Sequence edits in an antibody Fv directed at a bacterial DUF2442 domain-containing protein

Target, the DUF2442 domain-containing protein: MIPKVIEIKPLEGYRLWLRFHDGTSGTVDLSAELWGPMFEPLKDKNLFAQATIDPELETVTWPNGADLAPEFLYQQTVQS

Starting Fv, numbered sequentially along each chain: VH: EVQLVESGGGLVQPGGSLRLSCAASGFTSSVHLMHWVRQAPGKGLEWVASILFNYGIKYYADSVKGRFTISADTSKNTAYLQMNSLRAEDTAVYYCARQSYDIEELRIKRKLYWGQGTLVTVSS VL: DIQMTQSPSSLSASVGDRVTITCRASQSIRRGVAWYQQKPGKAPKLLIYSTSKLESGVPSRFSGSRSGTDFTLTISSLQPEDFATYYCQQRGRGSPELTFGQGTKVEIK

Modelled complex:
């Protein structure tokens, strides 16, 4: 019962629009999550905007190898 | 065709310094991780350091922190490893390896391309 | 940190044998592994990526699989050119660290 991210659109303000395989979609604000060695660098807006879906993990990843738990993203999406 | 060429290896005494270079060509992606990986004689592969090109974000193994500095010259597609305070335990073949970020299909390719390596010998 | 414990450290086999090499991850993670072949004096050569996907130009006698935290490289019928050292590799958590198994040397019997 692990959510799968199937579509992503990076937005301004450290936000992502996501769609999951069950049809759920919404916007997640990640501005409070950009801390620690892997996520602090994502405060660079051009790097943040390069978020994409890792087809093996079926979740969001960035070019430095950062990724987020799909369960976290799903929870944030349904709460928005 | 893609190519990674390491240079700068050689013989150096303990406490000395060397600077390694890794020149990349044939890659189409502008954003990628470049790694240094070393292999001591008769031993396995050990990650040393990484840099994210274009952003200058750097990561180091604990065994080299404070002694080694990774850097890049984006205009030359070249990564560097400045090695200071060298020890006998640093004797190894040093490979550069590139993890491509291919955005042509909006996907990350998690494959490594390897250079042929350059030998560093730290000996009295 | 994720550690990869590779076994066996070495094995002897004959041409035509089925060879199996295992890497065990220290924690359950969703990331796949890559498998590399390395011959003396040469850089590692990619065989398998994403646990089971065959790299272009690699013979189909090589295959990869996963069961829980155990990752397996199989050579279905060993050939003379397959005598080499094999490494599994996974990316670490908290950094882009490359985590390698200790290696398995496959020797001719």
């Amino acid at each position: 019962m692990i959510p799968k991210v199937i579509e992503i659109k990076p937005l301004e303000g450290y936000r992502l629009w996501l769609r999951f395989h069950d049809g759920t979609s919404g916007t997640v604000d990640l501005s409070a999550e950009l801390w620690g060695p892997m996520f602090e660098p994502l405060k660079d807006k051009n790097l943040f905007a390069q978020a994409t879906i890792d087809p093996e993990l079926e979740t969001v990843t960035w070019p430095n190898g950062a990724d987020l738990a799909p369960e976290f993203l799903y929870q944030q999406t349904v709460q928005s | 065709e893609v190519q990674l060429v390491e240079s700068g290896g050689g013989l150096v005494q303990p406490g000395g310094s060397l600077r390694l270079s890794c020149a990349a060509s044939g890659f189409t992606s502008s954003v990628h991780l470049m790694h240094w990986v070393r292999q001591a004689p008769g031993k396995g592969l050990e990650w040393v350091a990484s840099i994210l090109f274009n952003y200058g974000i750097k990561y180091y193994a604990d065994s080299v922190k404070g002694r080694f500095t990774i850097s890049a010259d984006t205009s030359k597609n070249t990564a560097y490893l400045q090695m200071n305070s060298l020890r006998a335990e640093d004797t190894a073949v040093y490979y550069c390896a590139r993890q491509s970020y291919d955005i042509e299909e909006l996907r990350i390719k998690r494959k490594l391309y390897w250079g042929q390596g350059t030998l560093v010998t730290v000996s009295s | 940190d994720i550690q990869m414990t590779q076994s066996p450290s070495s094995l002897s086999a004959s041409v035509g044998d089925r060879v199996t090499i295992t890497c065990r991850a220290s924690q359950s993670i969703r990331r796949g592994v890559a498998w590399y072949q390395q011959k003396p004096g040469k850089a590692p050569k990619l065989l398998i990526y994403s646990t089971s996907k065959l790299e272009s130009g690699v013979p189909s006698r090589f295959s990869g699989s996963r069961s829980g935290t155990d990752f397996t490289l199989t050579i279905s019928s060993l050939q003379p050119e397959d005598f080499a050292t094999y490494y599994c590799q996974q990316r670490g958590r908290g950094s882009p660290e490359l985590t390698f198994g200790q290696g398995t040397k496959v020797e001719i019997k």

All structures and outcomes were computed rather than measured, with each edit judged by a structure prediction model's score for the interface.

(1) The first variant carried H:Tyr101Val in CDR-H3 (H: and L: mark the heavy and light chains; target residues have no prefix). The tyrosine had hydrogen-bonded to the Gln50 backbone and rested against Thr52 and Pro63. The score was essentially unchanged, and the starting design remained the baseline. Valine made no lasting contact, suggesting that the tyrosine contributed little at this stage.

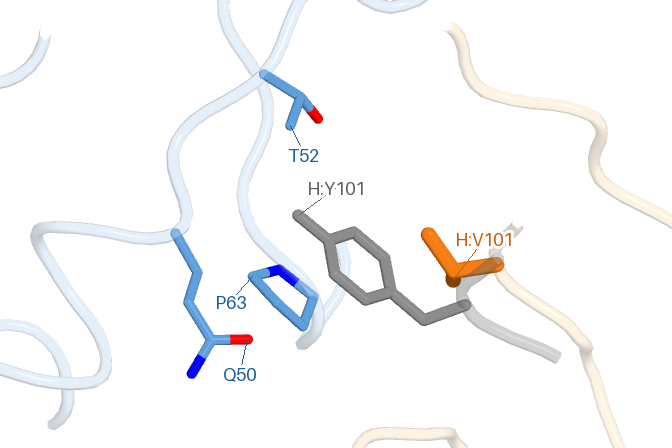
H:Tyr101Val near Gln50, Thr52 and Pro63, with the old side chain gray, the new one orange and target residues blue. Here and below, any dashes link polar atoms that lie close in one sampled model; the discussion ignores those that don't recur across predictions.

(2) H:Tyr59Gln replaced a CDR-H2 tyrosine that lay against Met38 and hydrogen-bonded to Asn64. The variant was inferior by the score and was dropped. It could not be placed reliably on the target. Glutamine can form hydrogen bonds, but may have lacked the ring's reach and packing surface.

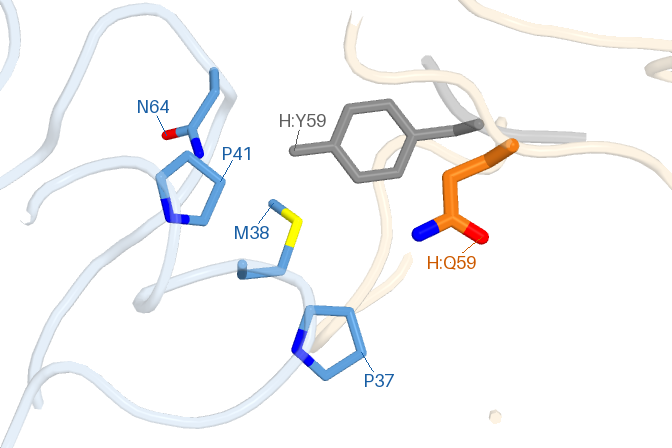
H:Tyr59Gln beside Met38 and Asn64.

(3) H:Leu33His/L:Ser95Gly altered a CDR-H1 leucine touching Asn64 and a CDR-L3 serine that grazed Met38. By the score, the baseline remained superior. The variant's binding mode was uncertain, and the effect of a more polar histidine could not be separated from that of a more flexible glycine.

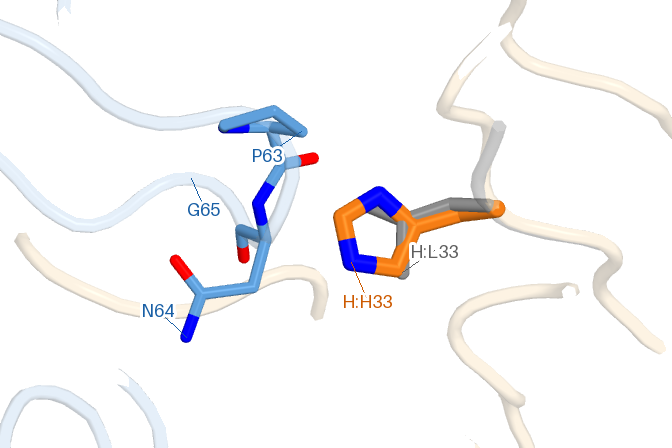
H:Leu33His, overlaid on the baseline pose, near Pro63, Asn64 and Gly65.

(4) In CDR-H2, H:Leu52Tyr changed a leucine nestled against Leu47, Pro63 and Asn64. This variant proved inferior. No dependable complex emerged, possibly because the larger ring did not fit the space that leucine had filled.

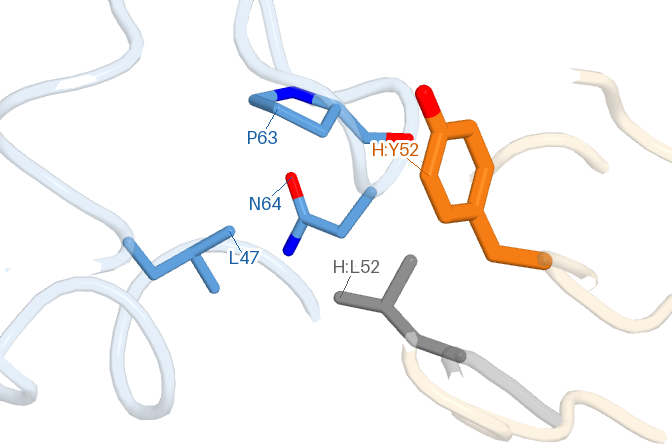
H:Leu52Tyr among Leu47, Pro63 and Asn64.

(5) H:Tyr55Leu/H:Tyr59Phe edited both CDR-H2 tyrosines. The first had contacted Asp44 and Leu47 and hydrogen-bonded to Gln50, while the second had engaged Met38 and Asn64. The pair scored as inferior to the baseline, and its placement was unresolved. Each edit removed a hydroxyl group, so lost hydrogen bonding was a plausible cause, although neither edit was tested alone.

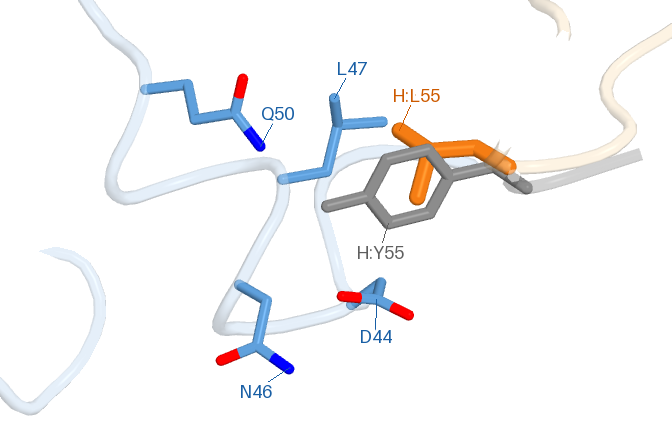
H:Tyr55Leu, overlaid on the baseline pose, near Asp44, Leu47 and Gln50.

(6) H:Ile57Met/L:Arg30Ile changed two residues that lay against target prolines, the CDR-H2 isoleucine on Pro41 and the CDR-L1 arginine on Pro70. The result was inferior by the score. New contacts could not be assigned; either methionine's greater flexibility or the loss of the long, charged arginine might have been responsible.

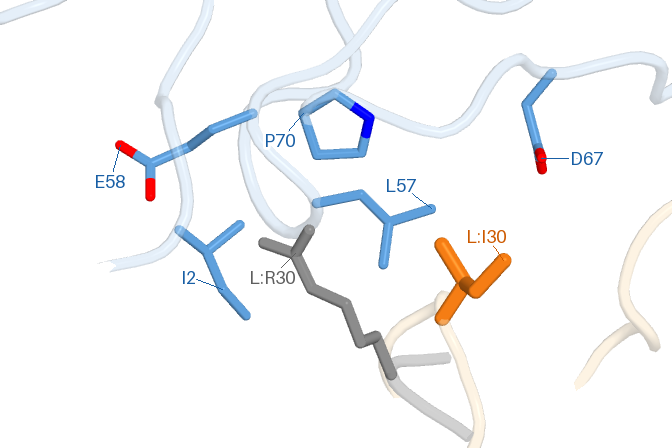
L:Arg30Ile near Ile2, Asp67 and Pro70.

(7) H:Leu52Ser/L:Arg30Asn put smaller polar residues in place of the leucine touching Leu47, Pro63 and Asn64 and the arginine touching Pro70. The baseline was again superior, and the variant's orientation was uncertain. Together with variant 4, this hinted that H:52 suited a medium-sized hydrophobic residue, though the light-chain edit could equally have caused the decline.

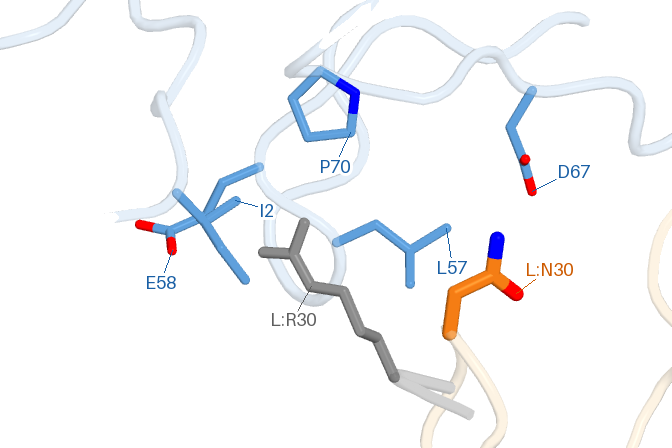
L:Arg30Asn, overlaid on the baseline pose, near Ile2 and Pro70.

(8) H:Tyr59Ile/L:Pro96Leu replaced the tyrosine engaging Met38 and Asn64 and a CDR-L3 proline that brushed the same two residues. This combination was inferior and gave no trustworthy structure. Isoleucine could not supply the tyrosine's hydrogen bond, and removing the proline may also have loosened CDR-L3.

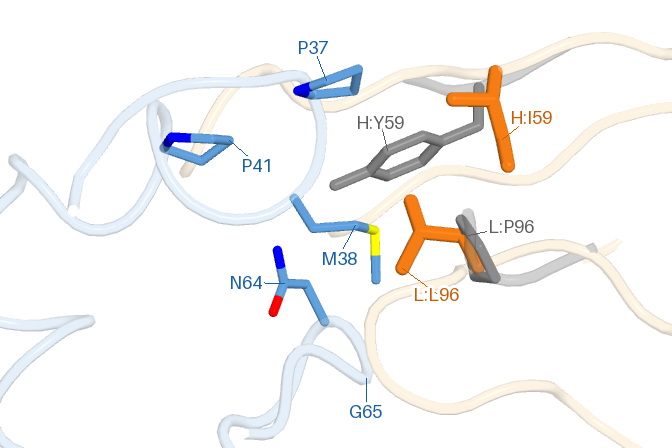
H:Tyr59Ile/L:Pro96Leu, overlaid on the baseline pose, near Met38 and Asn64.

(9) H:Tyr59Arg exchanged the same tyrosine, the partner of Met38 and Asn64, for a long cationic residue. The score marked it as inferior, and its contacts remained undefined. Since neither glutamine nor arginine could stand in, hydrogen-bonding capacity alone appeared insufficient here.

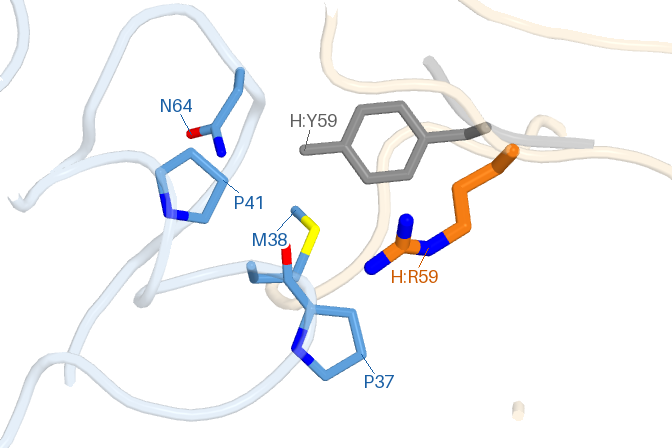
H:Tyr59Arg, overlaid on the baseline pose, near Pro37, Met38 and Asn64.

(10) H:Tyr55Leu/H:Arg107Asp removed the tyrosine contacting Asp44, Leu47 and Gln50 and reversed the charge of a CDR-H3 residue with no stable partner. The variant was inferior to the baseline and was not convincingly positioned. H:Tyr55Leu, shared with variant 5, was one suspect, but adding negative charge against an acidic target was another.

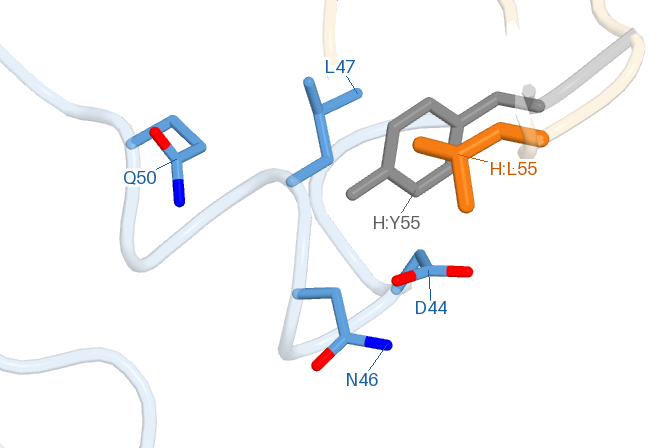
H:Tyr55Leu beside Asp44, Asn46, Leu47 and Gln50.

(11) H:Ile57Pro/L:Arg30Val changed the residues resting on Pro41 and Pro70, respectively. It too was inferior by the score, leaving the starting design as the baseline. The complex was too uncertain to interpret, although proline could have distorted CDR-H2. All three variants lacking L:Arg30 had been inferior, but each had also carried a heavy-chain edit.

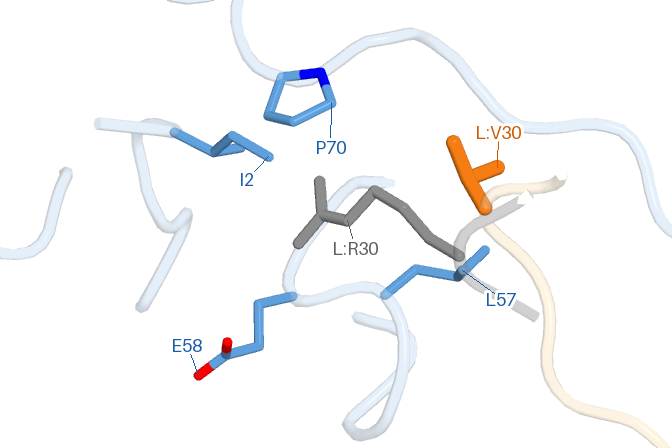
L:Arg30Val near Ile2, Leu57 and Pro70.

(12) L:Gly94Asn added a side chain to a CDR-L3 position in marginal contact with Pro37 and Met38. The variant was far superior by the score and became the baseline. Asparagine touched the same residues just as lightly, so the contacts did not explain the gain. Replacing glycine may have steadied the loop.

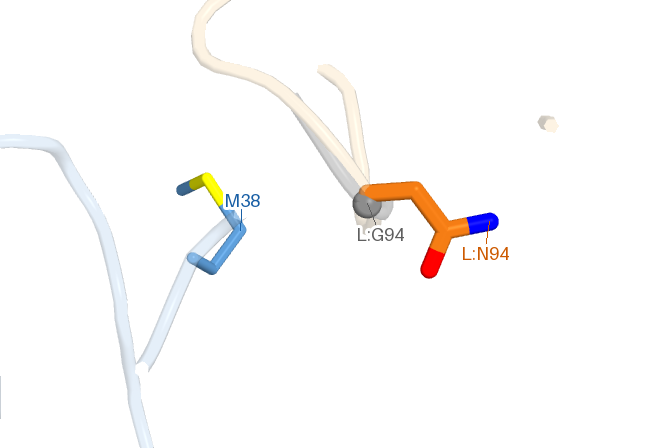
L:Gly94Asn beside Met38.

(13) H:Leu106Gln/H:Arg107Tyr altered neighbouring CDR-H3 residues, neither of which had a persistent target contact. The pair proved far superior, and both edits were carried forward. H:Gln106 lay against Ile8, hydrogen-bonded to its backbone and formed a main-chain hydrogen bond with the Ile53 backbone, while H:Tyr107 covered Ile53 and Pro55. Elsewhere, H:Ile103 reached Thr52 and L:Pro96 lost contact with Met38. The loop appeared to have docked along a target strand, satisfying backbone polar groups and burying hydrophobic surface, but neither edit could be credited alone.

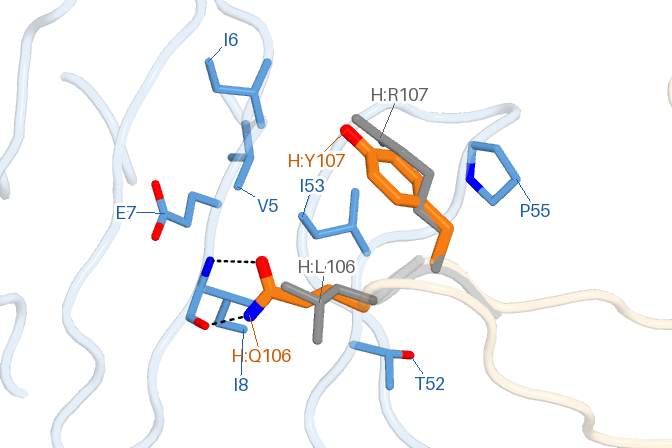
H:Leu106Gln/H:Arg107Tyr with Ile8, Thr52, Ile53 and Pro55.

(14) L:Gly32Val replaced a CDR-L1 glycine whose backbone hydrogen-bonded to Glu56. Inferior by the score, the edit was not retained. Valine touched Glu56 and Leu57, but the hydrogen bond disappeared, as did the contact between L:Arg31 and Leu57. H:Tyr101 gained contact with Trp62, and L:Pro96 with Met38. The branched side chain probably obstructed a close backbone approach that mattered more than the added packing.

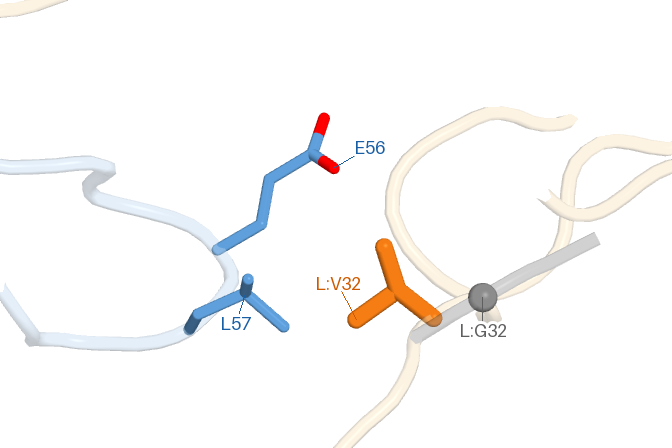
L:Gly32Val beside Glu56 and Leu57.

(15) H:Ile108Val shortened a CDR-H3 residue that touched Asp54 and shared a backbone hydrogen bond with Ile53. This variant was superior and became the new baseline. Valine kept both interactions and added Thr52. H:Tyr101 gained contacts with Thr52 and Trp62 and a hydrogen bond to the Thr61 backbone, although H:Arg110 lost its salt bridge to Asp54. Removing one carbon plausibly let the loop settle closer while preserving the β-branching that suits an extended backbone.

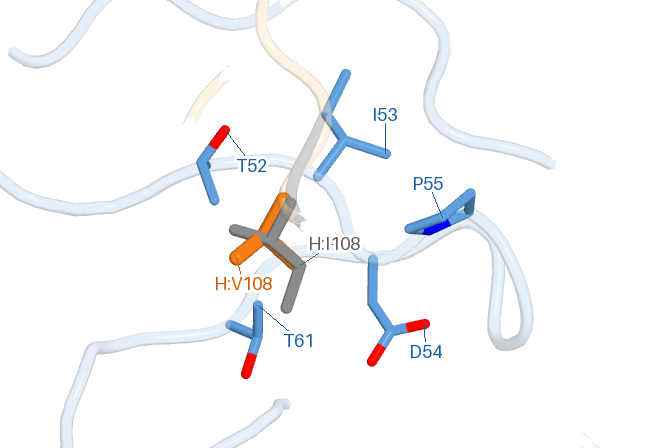
H:Ile108Val with Thr52, Ile53, Asp54 and Thr61.

(16) H:Tyr55Arg replaced the CDR-H2 ring that now lay across Asp44, Asn46 and Leu47. By the score, the variant was far inferior, and it was discarded. Arginine formed a salt bridge with Asp44 but did not reproduce the packing. A single charge pair was apparently a poor substitute for a broad aromatic surface, a reading consistent with both H:Tyr55Leu variants.

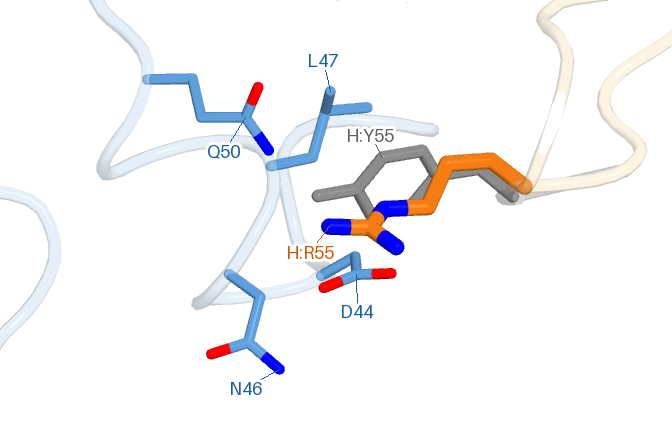
H:Tyr55Arg near Asp44, Asn46 and Leu47.

(17) In CDR-H1, H:Val31Gln changed a valine touching Pro63. The variant scored about level with the baseline, which was kept. Glutamine preserved that contact and added a hydrogen bond to Gln50, which may only have repaid the cost of taking both amides out of water.

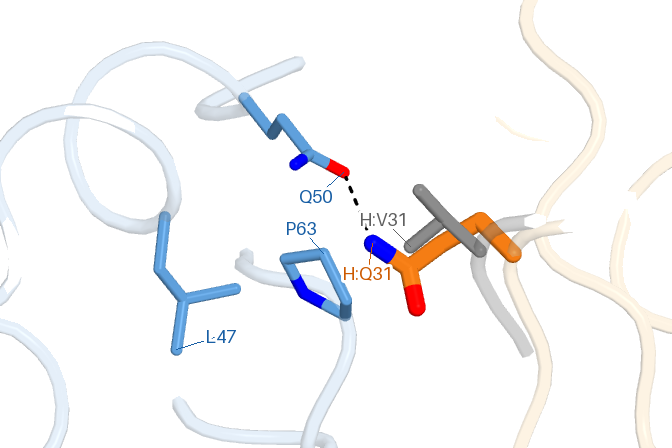
H:Val31Gln near Gln50 and Pro63.

(18) H:Val108Phe enlarged the residue that contacted Thr52 and Asp54 and paired with the Ile53 backbone. The outcome was far inferior by the score. Phenylalanine merely skimmed Asp54, Pro55 and Pro63, and its backbone no longer paired with Ile53. H:Tyr101 also lost its Thr52 contact and its hydrogen bonds to the Gln50 and Thr61 backbones. With valine superior to both isoleucine and phenylalanine, bulk here seemed to push the loop off the strand.

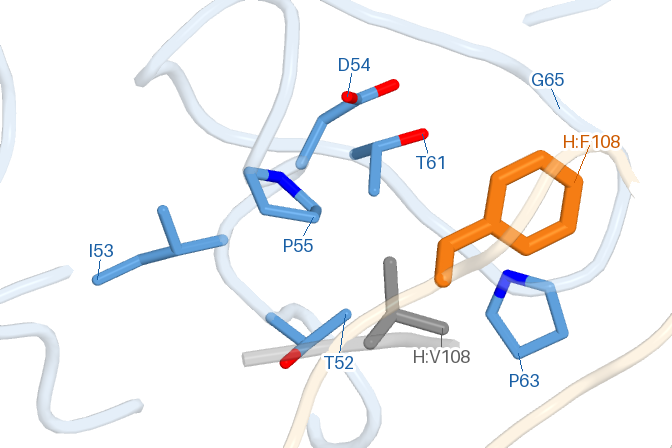
H:Val108Phe with Thr52, Ile53, Asp54, Pro55 and Pro63.

The best design was variant 15, which combined H:Leu106Gln/H:Arg107Tyr/H:Ile108Val/L:Gly94Asn. It was far superior to the starting design by the score, and its interface was predicted with confidence.

Final sequence: VH: EVQLVESGGGLVQPGGSLRLSCAASGFTSSVHLMHWVRQAPGKGLEWVASILFNYGIKYYADSVKGRFTISADTSKNTAYLQMNSLRAEDTAVYYCARQSYDIEEQYVKRKLYWGQGTLVTVSS VL: DIQMTQSPSSLSASVGDRVTITCRASQSIRRGVAWYQQKPGKAPKLLIYSTSKLESGVPSRFSGSRSGTDFTLTISSLQPEDFATYYCQQRGRNSPELTFGQGTKVEIK

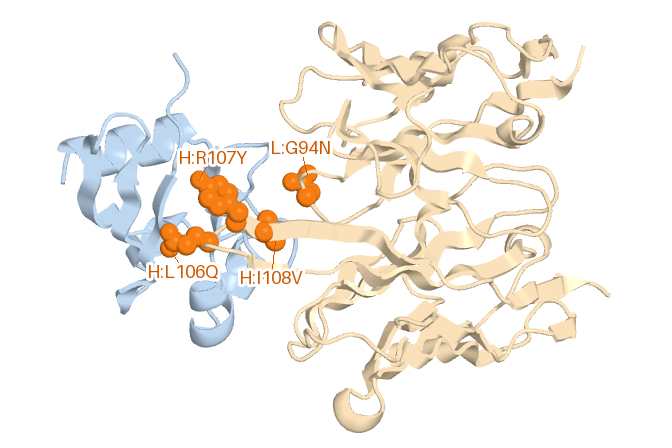
The final complex, with the target pale blue, the binder pale orange and side chains that differ from the start as orange spheres.

Overall, the predictions favored a CDR-H3 that paired its backbone with Ile53, with glutamine at H:106 reaching Ile8, tyrosine at H:107 covering Ile53 and Pro55, and a small β-branched residue at H:108. In CDR-H2 they favored leucine at H:52 against Leu47 and Pro63, tyrosine at H:55 over Asp44, Asn46 and Leu47, and tyrosine at H:59 to engage both Met38 and Asn64. In the light chain they preferred glycine at L:32 beside Glu56 and, for reasons the contacts left open, asparagine at L:94. Support for keeping H:Leu33, H:Ile57 and L:Arg30 came only from paired edits. H:31 tolerated glutamine, and H:101 tolerated valine in the starting design, before the tyrosine's contacts had grown. The predictions argued against added bulk at H:52, H:108 or L:32, and against trading either CDR-H2 tyrosine for a flexible polar or charged side chain.